# Reshaping a minibinder against a ChrR-like cupin

Target, a bacterial ChrR-like cupin domain-containing protein: MINIQESRYGVDELLVADAEADERRWLPFGDSAFTLPLLFDVRGGSWVSIFKAKGVGTIERHRHSNPVTGWTLEGTWGYRERDWIARPGTFIFEPAGDIHTLYVHPEAGHMKALFHVFGPLVYLDDDGNAEGYDDVLVRLDRYAAHCKSVGLGEDFVRTLIR

Starting binder, 89 residues: SKENKRRVERLIEFAKQLAKKIRAVLEDPGLTPEEKLRKLDELEKEMDEFLAKFEGIKDPKVKKTRKNAYKDLMHYFRIVRKKVRKMMQ

The two are predicted to dock like this:
């Protein structure tokens, strides 16, 4: 018979009760977009964030080496490489290796979605050449700097690391 | 400038209203697929005429917004026409 008990050796759970209550938590991401980190899974190499944007146009073109899942909270958005439009309640599973050009769809003129990114992103220029790179540690370092600059403190980011 | 800010706002609002019209055509149960395609052609002409008003404006933000509005709306026309053509099969 196996006796089941709560583990002594697991990582702590993470609860973000009201993620959007503090506007300082939004990290600018380009001209018209923001990301709000919820979890930096540094051991697994993944991260979870809320992403929002408004206006018309392309956010970025990237290739991801691992899956991405997304859940649309508000507005309308899509990928220029696809023929679907995400609306509130839309779930998307993005397989590893996809090249995606995210844009805000004009119907709502804004969007907000929860994304879980399971591995690195390689940003691409218009010719398909690598021009940038993110992984969980790059994202964490950038967010720590943001937290310092807005008065949350550089160590605030530690509350989101697992 | 103040004038260019209004131009950007007009472009964004037009794109929103046109996107709503495109969706309304797609979802109108009273239109045949052939009628939907004809109305989409009319809406594309409306877009071309509106965006032509912003040709020649040198402001980088106005130029970028006009370019993006065109690209996004043309992408939407493509999606919707594809769906409508499937209704004809």
């Amino acid at each position: 018979m196996i006796n089941i008990q709560e583990s002594r050796y697991g990582v702590d759970e993470l609860l973000v009760a009201d993620a959007e209550a503090d506007e300082r938590r939004w990290l600018p991401f380009g001209d018209s977009a923001f990301t709000l980190p919820l979890l930096f899974d540094v051991r697994g190499g993944s991260w979870v964030s809320i992403f929002k944007a408004k206006g018309v146009g392309t956010i970025e073109r990237h290739r991801h080496s691992n899956p991405v899942t997304g859940w649309t909270l508000e507005g309308t958005w899509g990928y220029r490489e696809r023929d679907w439009i995400a609306r509130p309640g839309t779930f998307i599973f993005e397989p590893a290796g996809d090249i995606h050009t995210l844009y805000v769809h004009p119907e709502a003129g804004h969007m907000k979605a929860l994304f879980h990114v399971f591995g690195p992103l390689v940003y691409l220029d218009d010719d398909g050449n690598a021009e940038g790179y993110d992984d969980v540690l790059v994202r964490l370092d950038r967010y720590a700097a943001h937290c310092k600059s807005v008065g949350l403190g550089e160590d605030f980011v530690r509350t989101l690391i697992r | 400038s103040k004038e260019n800010k209004r131009r950007v706002e007009r472009l964004i609002e037009f794109a929103k209203q046109l996107a709503k019209k495109i969706r309304a055509v797609l979802e109108d149960p009273g239109l045949t697929p052939e009628e939907k395609l004809r109305k989409l052609d009319e809406l594309e002409k409306e877009m071309d005429e509106f965006l032509a008003k912003f040709e020649g404006i040198k402001d980088p933000k106005v130029k970028k917004t006009r370019k993006n509005a065109y690209k996004d709306l043309m992408h939407y026309f493509r999606i919707v026409r594809k769906k409508v053509r499937k209704m004809m099969q």

The site on the target combines the strand residues Y79, Y103 and V104 with loop residues at G55 and V56, between R80 and R87, and from H105 to G109. The binder meets it with helices 1 and 3. All structures and binding outcomes here are computational predictions, not measurements. Each design makes one substitution in the incumbent, the best binder so far, and is compared with it.

## Helix 3

The binder's Y76 rests against target I85 and H105. Is the Y76R design predicted to bind more strongly or more weakly?

Much more weakly. It cannot be placed reliably on the target, perhaps because a flexible, charged chain is a poor substitute for a ring beside I85.

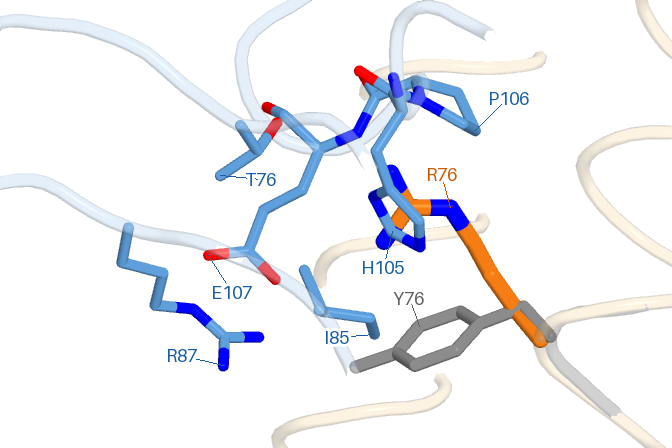
Y76R laid onto the incumbent's pose, with the old side chain gray, the new one orange and target residues, including I85 and H105, blue. In every panel, a dashed line is a polar contact in that particular model; some don't hold up in repeat predictions, and the text doesn't count them.

The binder's H75 touches target R80 and Y103 and hydrogen-bonds to the R82 backbone. Does H75Q weaken predicted binding?

No, it is about unchanged, and H75 stays. Q75 hydrogen-bonds to target R80, which may offset the loss of the histidine's contacts and of packing by binder N68 and K71.

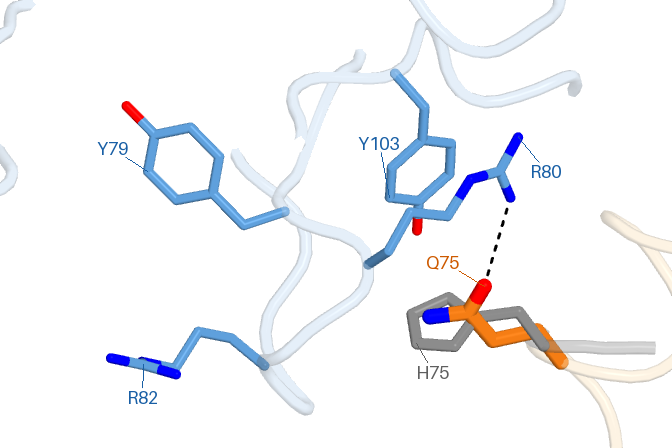
H75Q beside target R80, R82 and Y103.

The binder's N68 lies against target V56 and G57. Is N68L a predicted gain, loss or wash?

A gain, and this design becomes the incumbent. L68 touches only V56, whose nonpolar side chain probably suits leucine better than a polar amide.

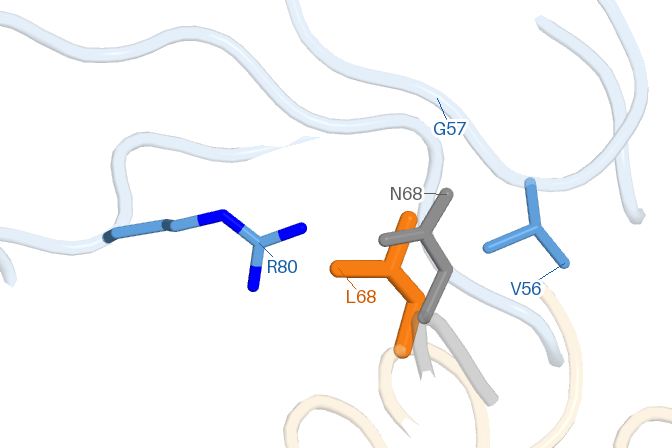
N68L beside target V56, G57 and R80.

Y76A removes the binder's ring from target I85 and H105. Which word fits the modelled binding, stronger or weaker?

Weaker, by far. No dependable binding arrangement emerges, and a methyl group is probably too small to fill the ring's place.

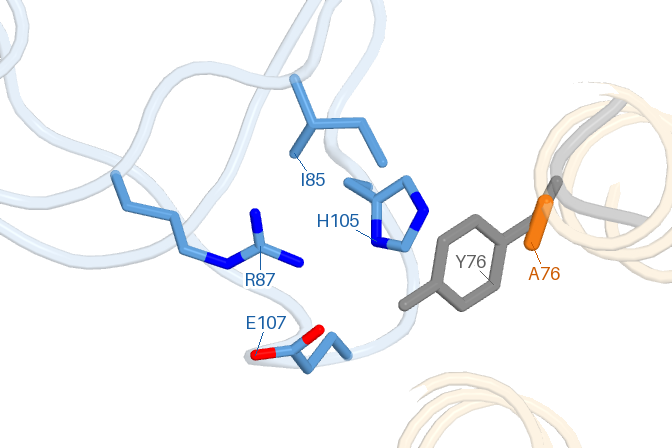
Y76A laid onto the incumbent's pose, near target I85 and H105.

## Helices 1 and 3 around the target's P106 loop

The binder's A19 sits against target P106 and E107. Does A19F make for a weaker predicted binder?

Yes, far weaker. Its position on the target becomes uncertain, which suggests that the loop comes too close to helix 1 to admit a phenyl ring.

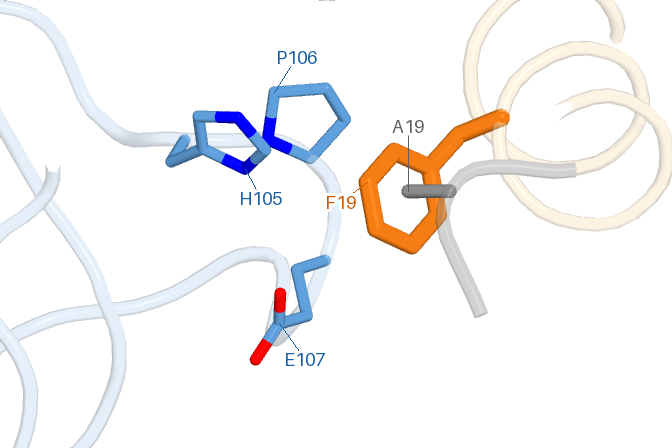
A19F beside target H105, P106 and E107.

Y76S puts a small polar side chain where the binder's tyrosine meets target I85 and H105. Is the computed result a gain, loss or wash?

A large loss, with no trustworthy placement. Serine keeps a hydroxyl, but that apparently cannot replace the ring's reach and surface.

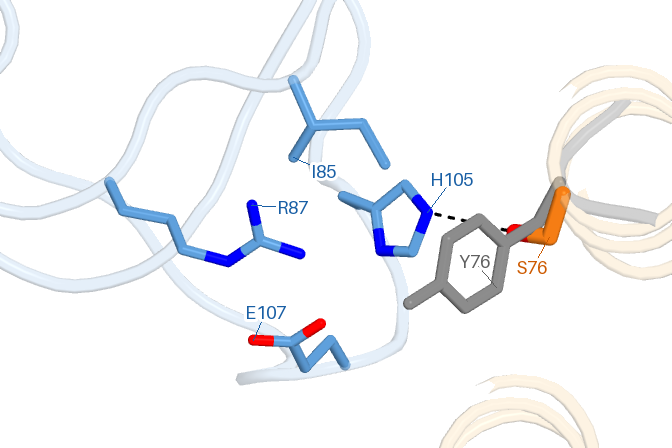
Y76S beside target I85, R87 and H105.

Y76M offers target I85 and H105 a nonpolar chain in place of the binder's ring. Is binding expected to be stronger or weaker?

Far weaker. The complex is again uncertain, so hydrophobicity alone seems insufficient and shape probably matters too.

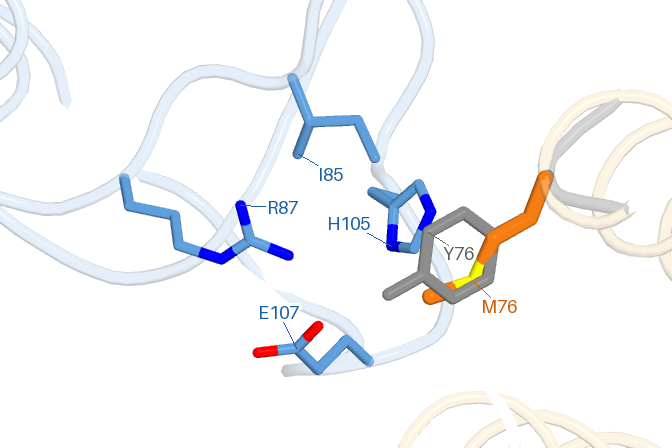
Y76M laid onto the incumbent's pose, near target I85 and H105.

The binder's R10, in helix 1, has no lasting contact with the target. Does R10M weaken predicted binding?

No, it strengthens it, and M10 joins L68 in the incumbent. Methionine makes no consistent contact either, but binder A15 now touches target P106. A subtle shift of helix 1 is possible, though the contacts do not establish the cause.

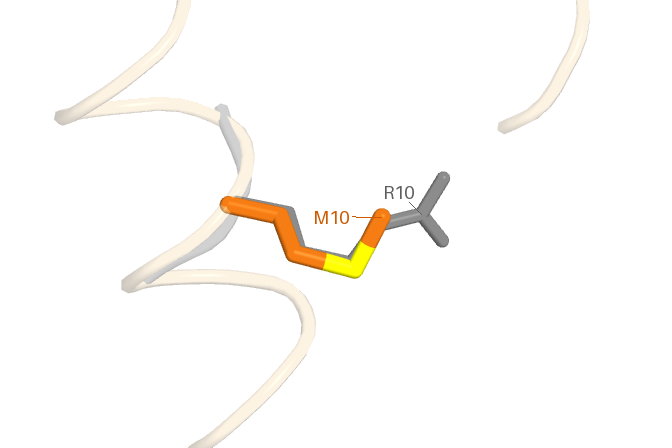
R10M, with no target residue close enough to be drawn.

Y76H changes the kind of ring that the binder lays against target I85 and H105. Is that a predicted gain, loss or wash?

A large loss, and the binder has no well-defined position. Histidine's smaller, more polar ring presumably covers this patch poorly.

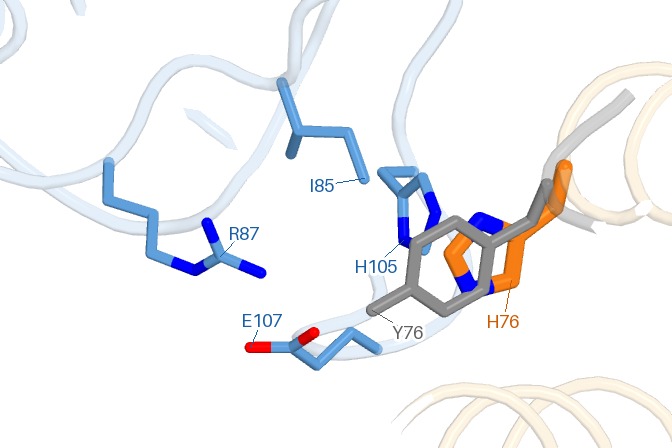
Y76H beside target I85, R87 and H105.

The binder's L73, in helix 3, contacts target P106. Is modelled binding stronger or weaker with L73D?

Much weaker. D73 only grazes the proline, and placing a charge in what was a nonpolar contact is probably costly.

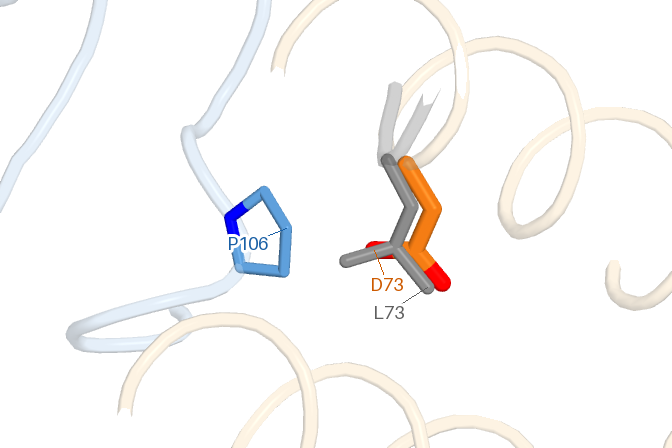
L73D beside target P106.

The binder's R23, in helix 1, forms a salt bridge with target E107 and lies against target R87 despite their like charges. Does R23L weaken predicted binding?

Yes, greatly, and no reliable complex emerges. Losing the salt bridge may outweigh any relief from repulsion.

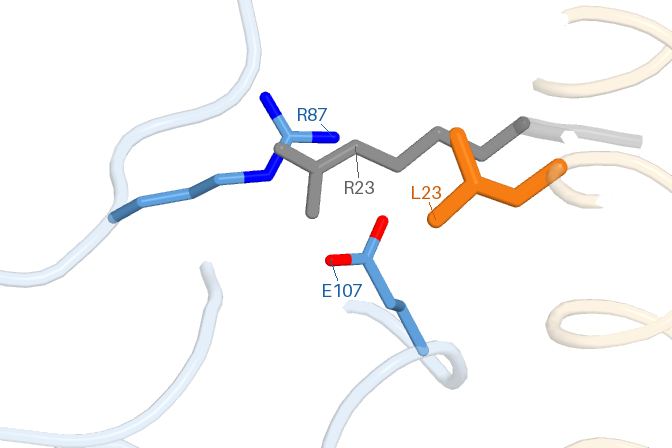
R23L beside target R87 and E107.

## The target's Y103 strand and neighbouring loops

The binder's D72, in helix 3, forms a salt bridge with target R80 and touches Y103 and P106. Is D72N a computed gain, loss or wash?

A gain, so the incumbent now carries R10M/N68L/D72N. N72 keeps the packing and hydrogen-bonds to target R80 and the V104 backbone, while binder I12 reaches target G55. Unlike a carboxylate, an amide can donate as well as accept hydrogen bonds, which may suit a position between an arginine and exposed backbone.

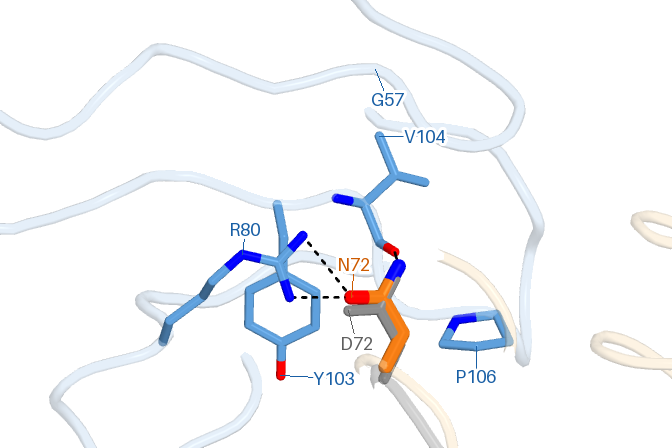
D72N beside target R80, Y103, V104 and P106.

L73F enlarges the binder's side chain next to target P106. Is predicted binding stronger or weaker?

Far weaker. F73 still touches P106, but binder A15 and N72 no longer do, and N72 loses its bond to the target's V104 backbone. The ring may wedge the loop away.

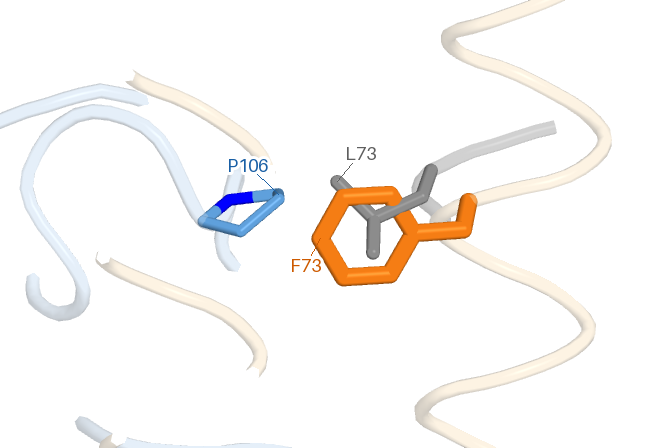
L73F beside target P106.

The binder's A15, in helix 1, also meets target P106. Does A15M weaken modelled binding?

Yes, by a wide margin. M15 reaches target V56 as well as P106, but binder N72 loses its P106 contact, and binder K71 is no longer close to target R80. The added bulk probably disturbs the fit of helix 3.

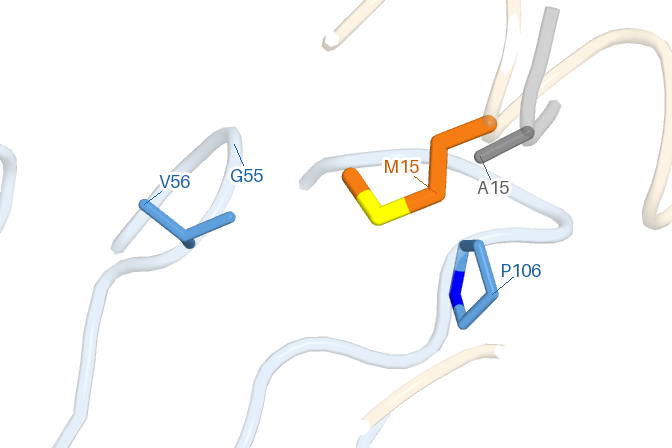
A15M beside target G55, V56 and P106.

L68N restores the starting residue where the binder's leucine touches target V56. Is it a predicted gain, loss or wash?

A loss, so L68 stays. N68 still touches V56, and binder N72 even gains a hydrogen bond to that residue's backbone. As with N68L, the result suggests that the valine favors a nonpolar partner.

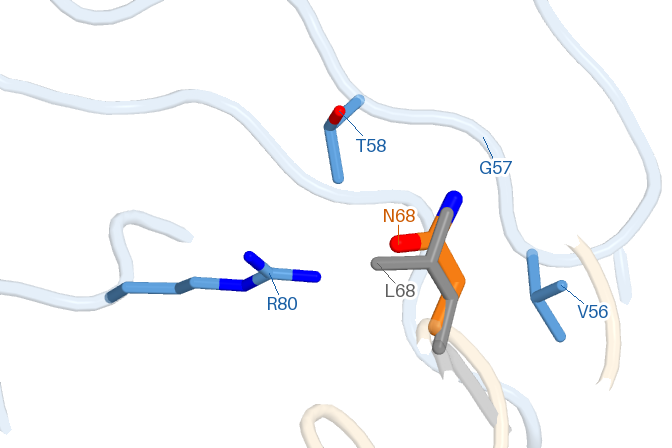
L68N beside target V56, G57, T58 and R80.

## The surface around target I85 and E107

Y76F removes only the hydroxyl from the binder's ring against target I85 and H105. Is computed binding stronger or weaker?

Weaker, though the drop is smaller than for the other substitutions here. F76 keeps both contacts, while binder A15 loses target P106. The six-membered ring seems to do much of the work, and the contacts leave the hydroxyl's role unexplained.

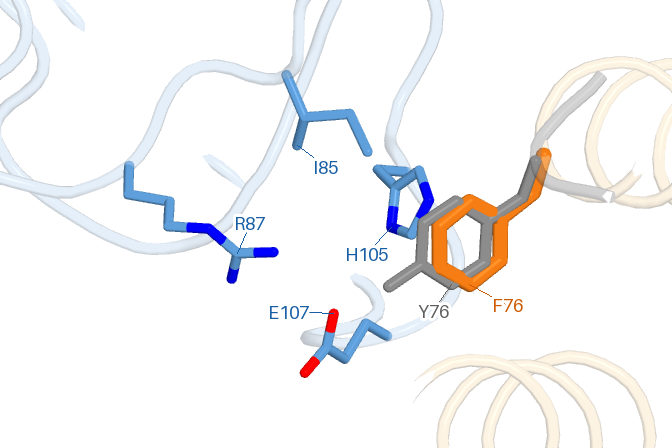
Y76F beside target I85, R87 and H105.

The binder's K16, in helix 1, only brushes the target loop from P106 to G109. Does K16R weaken predicted binding?

No, it is about the same, and K16 stays. R16 lies more closely against target P106, E107 and A108, but this extra contact apparently adds little.

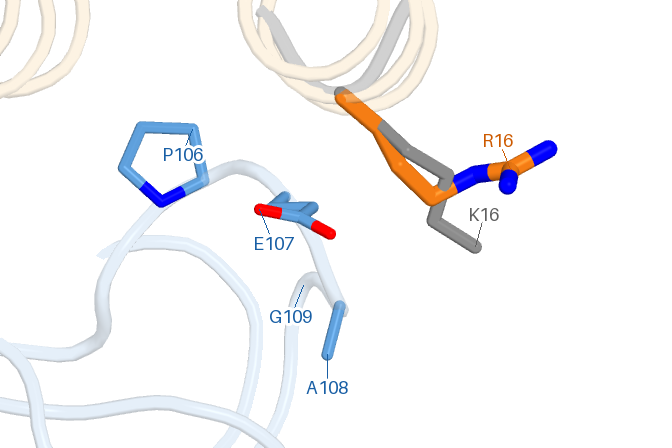
K16R beside target P106, E107, A108 and G109.

R23W puts a broad ring where the binder's arginine touches target R87 and pairs with E107. Is the prediction a gain, loss or wash?

A large loss, with the binder's placement in doubt. Tryptophan can stack against arginine in principle, but like leucine it cannot form the salt bridge, a likely reason for both results.

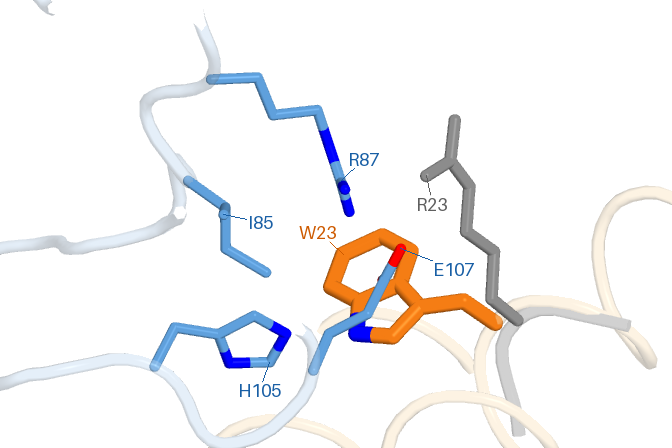
R23W laid onto the incumbent's pose, near target R87 and E107.

## The whole interface

The best design is R10M/N68L/D72N. It is predicted to bind far better than the starting binder, and its interface is modelled with confidence.

Its sequence: SKENKRRVEMLIEFAKQLAKKIRAVLEDPGLTPEEKLRKLDELEKEMDEFLAKFEGIKDPKVKKTRKLAYKNLMHYFRIVRKKVRKMMQ

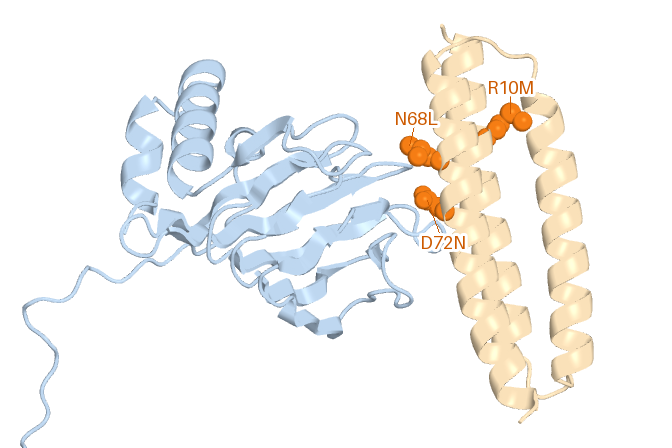
The final complex, with the target pale blue, the binder pale orange and the side chains that differ from the start as orange spheres.

What does this target want from a binder?

On helix 3, the predictions favor tyrosine at 76 against target I85 and H105, with even phenylalanine falling short. They favor leucine at 68 against target V56, leucine at 73 against target P106, and a neutral amide at 72 that bonds to target R80 and the V104 backbone. Position 75 accepts histidine or glutamine. Binder R78 and K82 form salt bridges with target D83, though no design tests them.

On helix 1, the predictions favor small alanines at 15 and 19 beside target P106, and arginine at 23 paired with target E107. Methionine at 10 seems to help indirectly, and lysine and arginine serve about equally at 16.

The predictions argue against adding bulk around target P106, putting an acidic side chain at binder position 73, replacing binder Y76, or trading binder R23 for a nonpolar residue.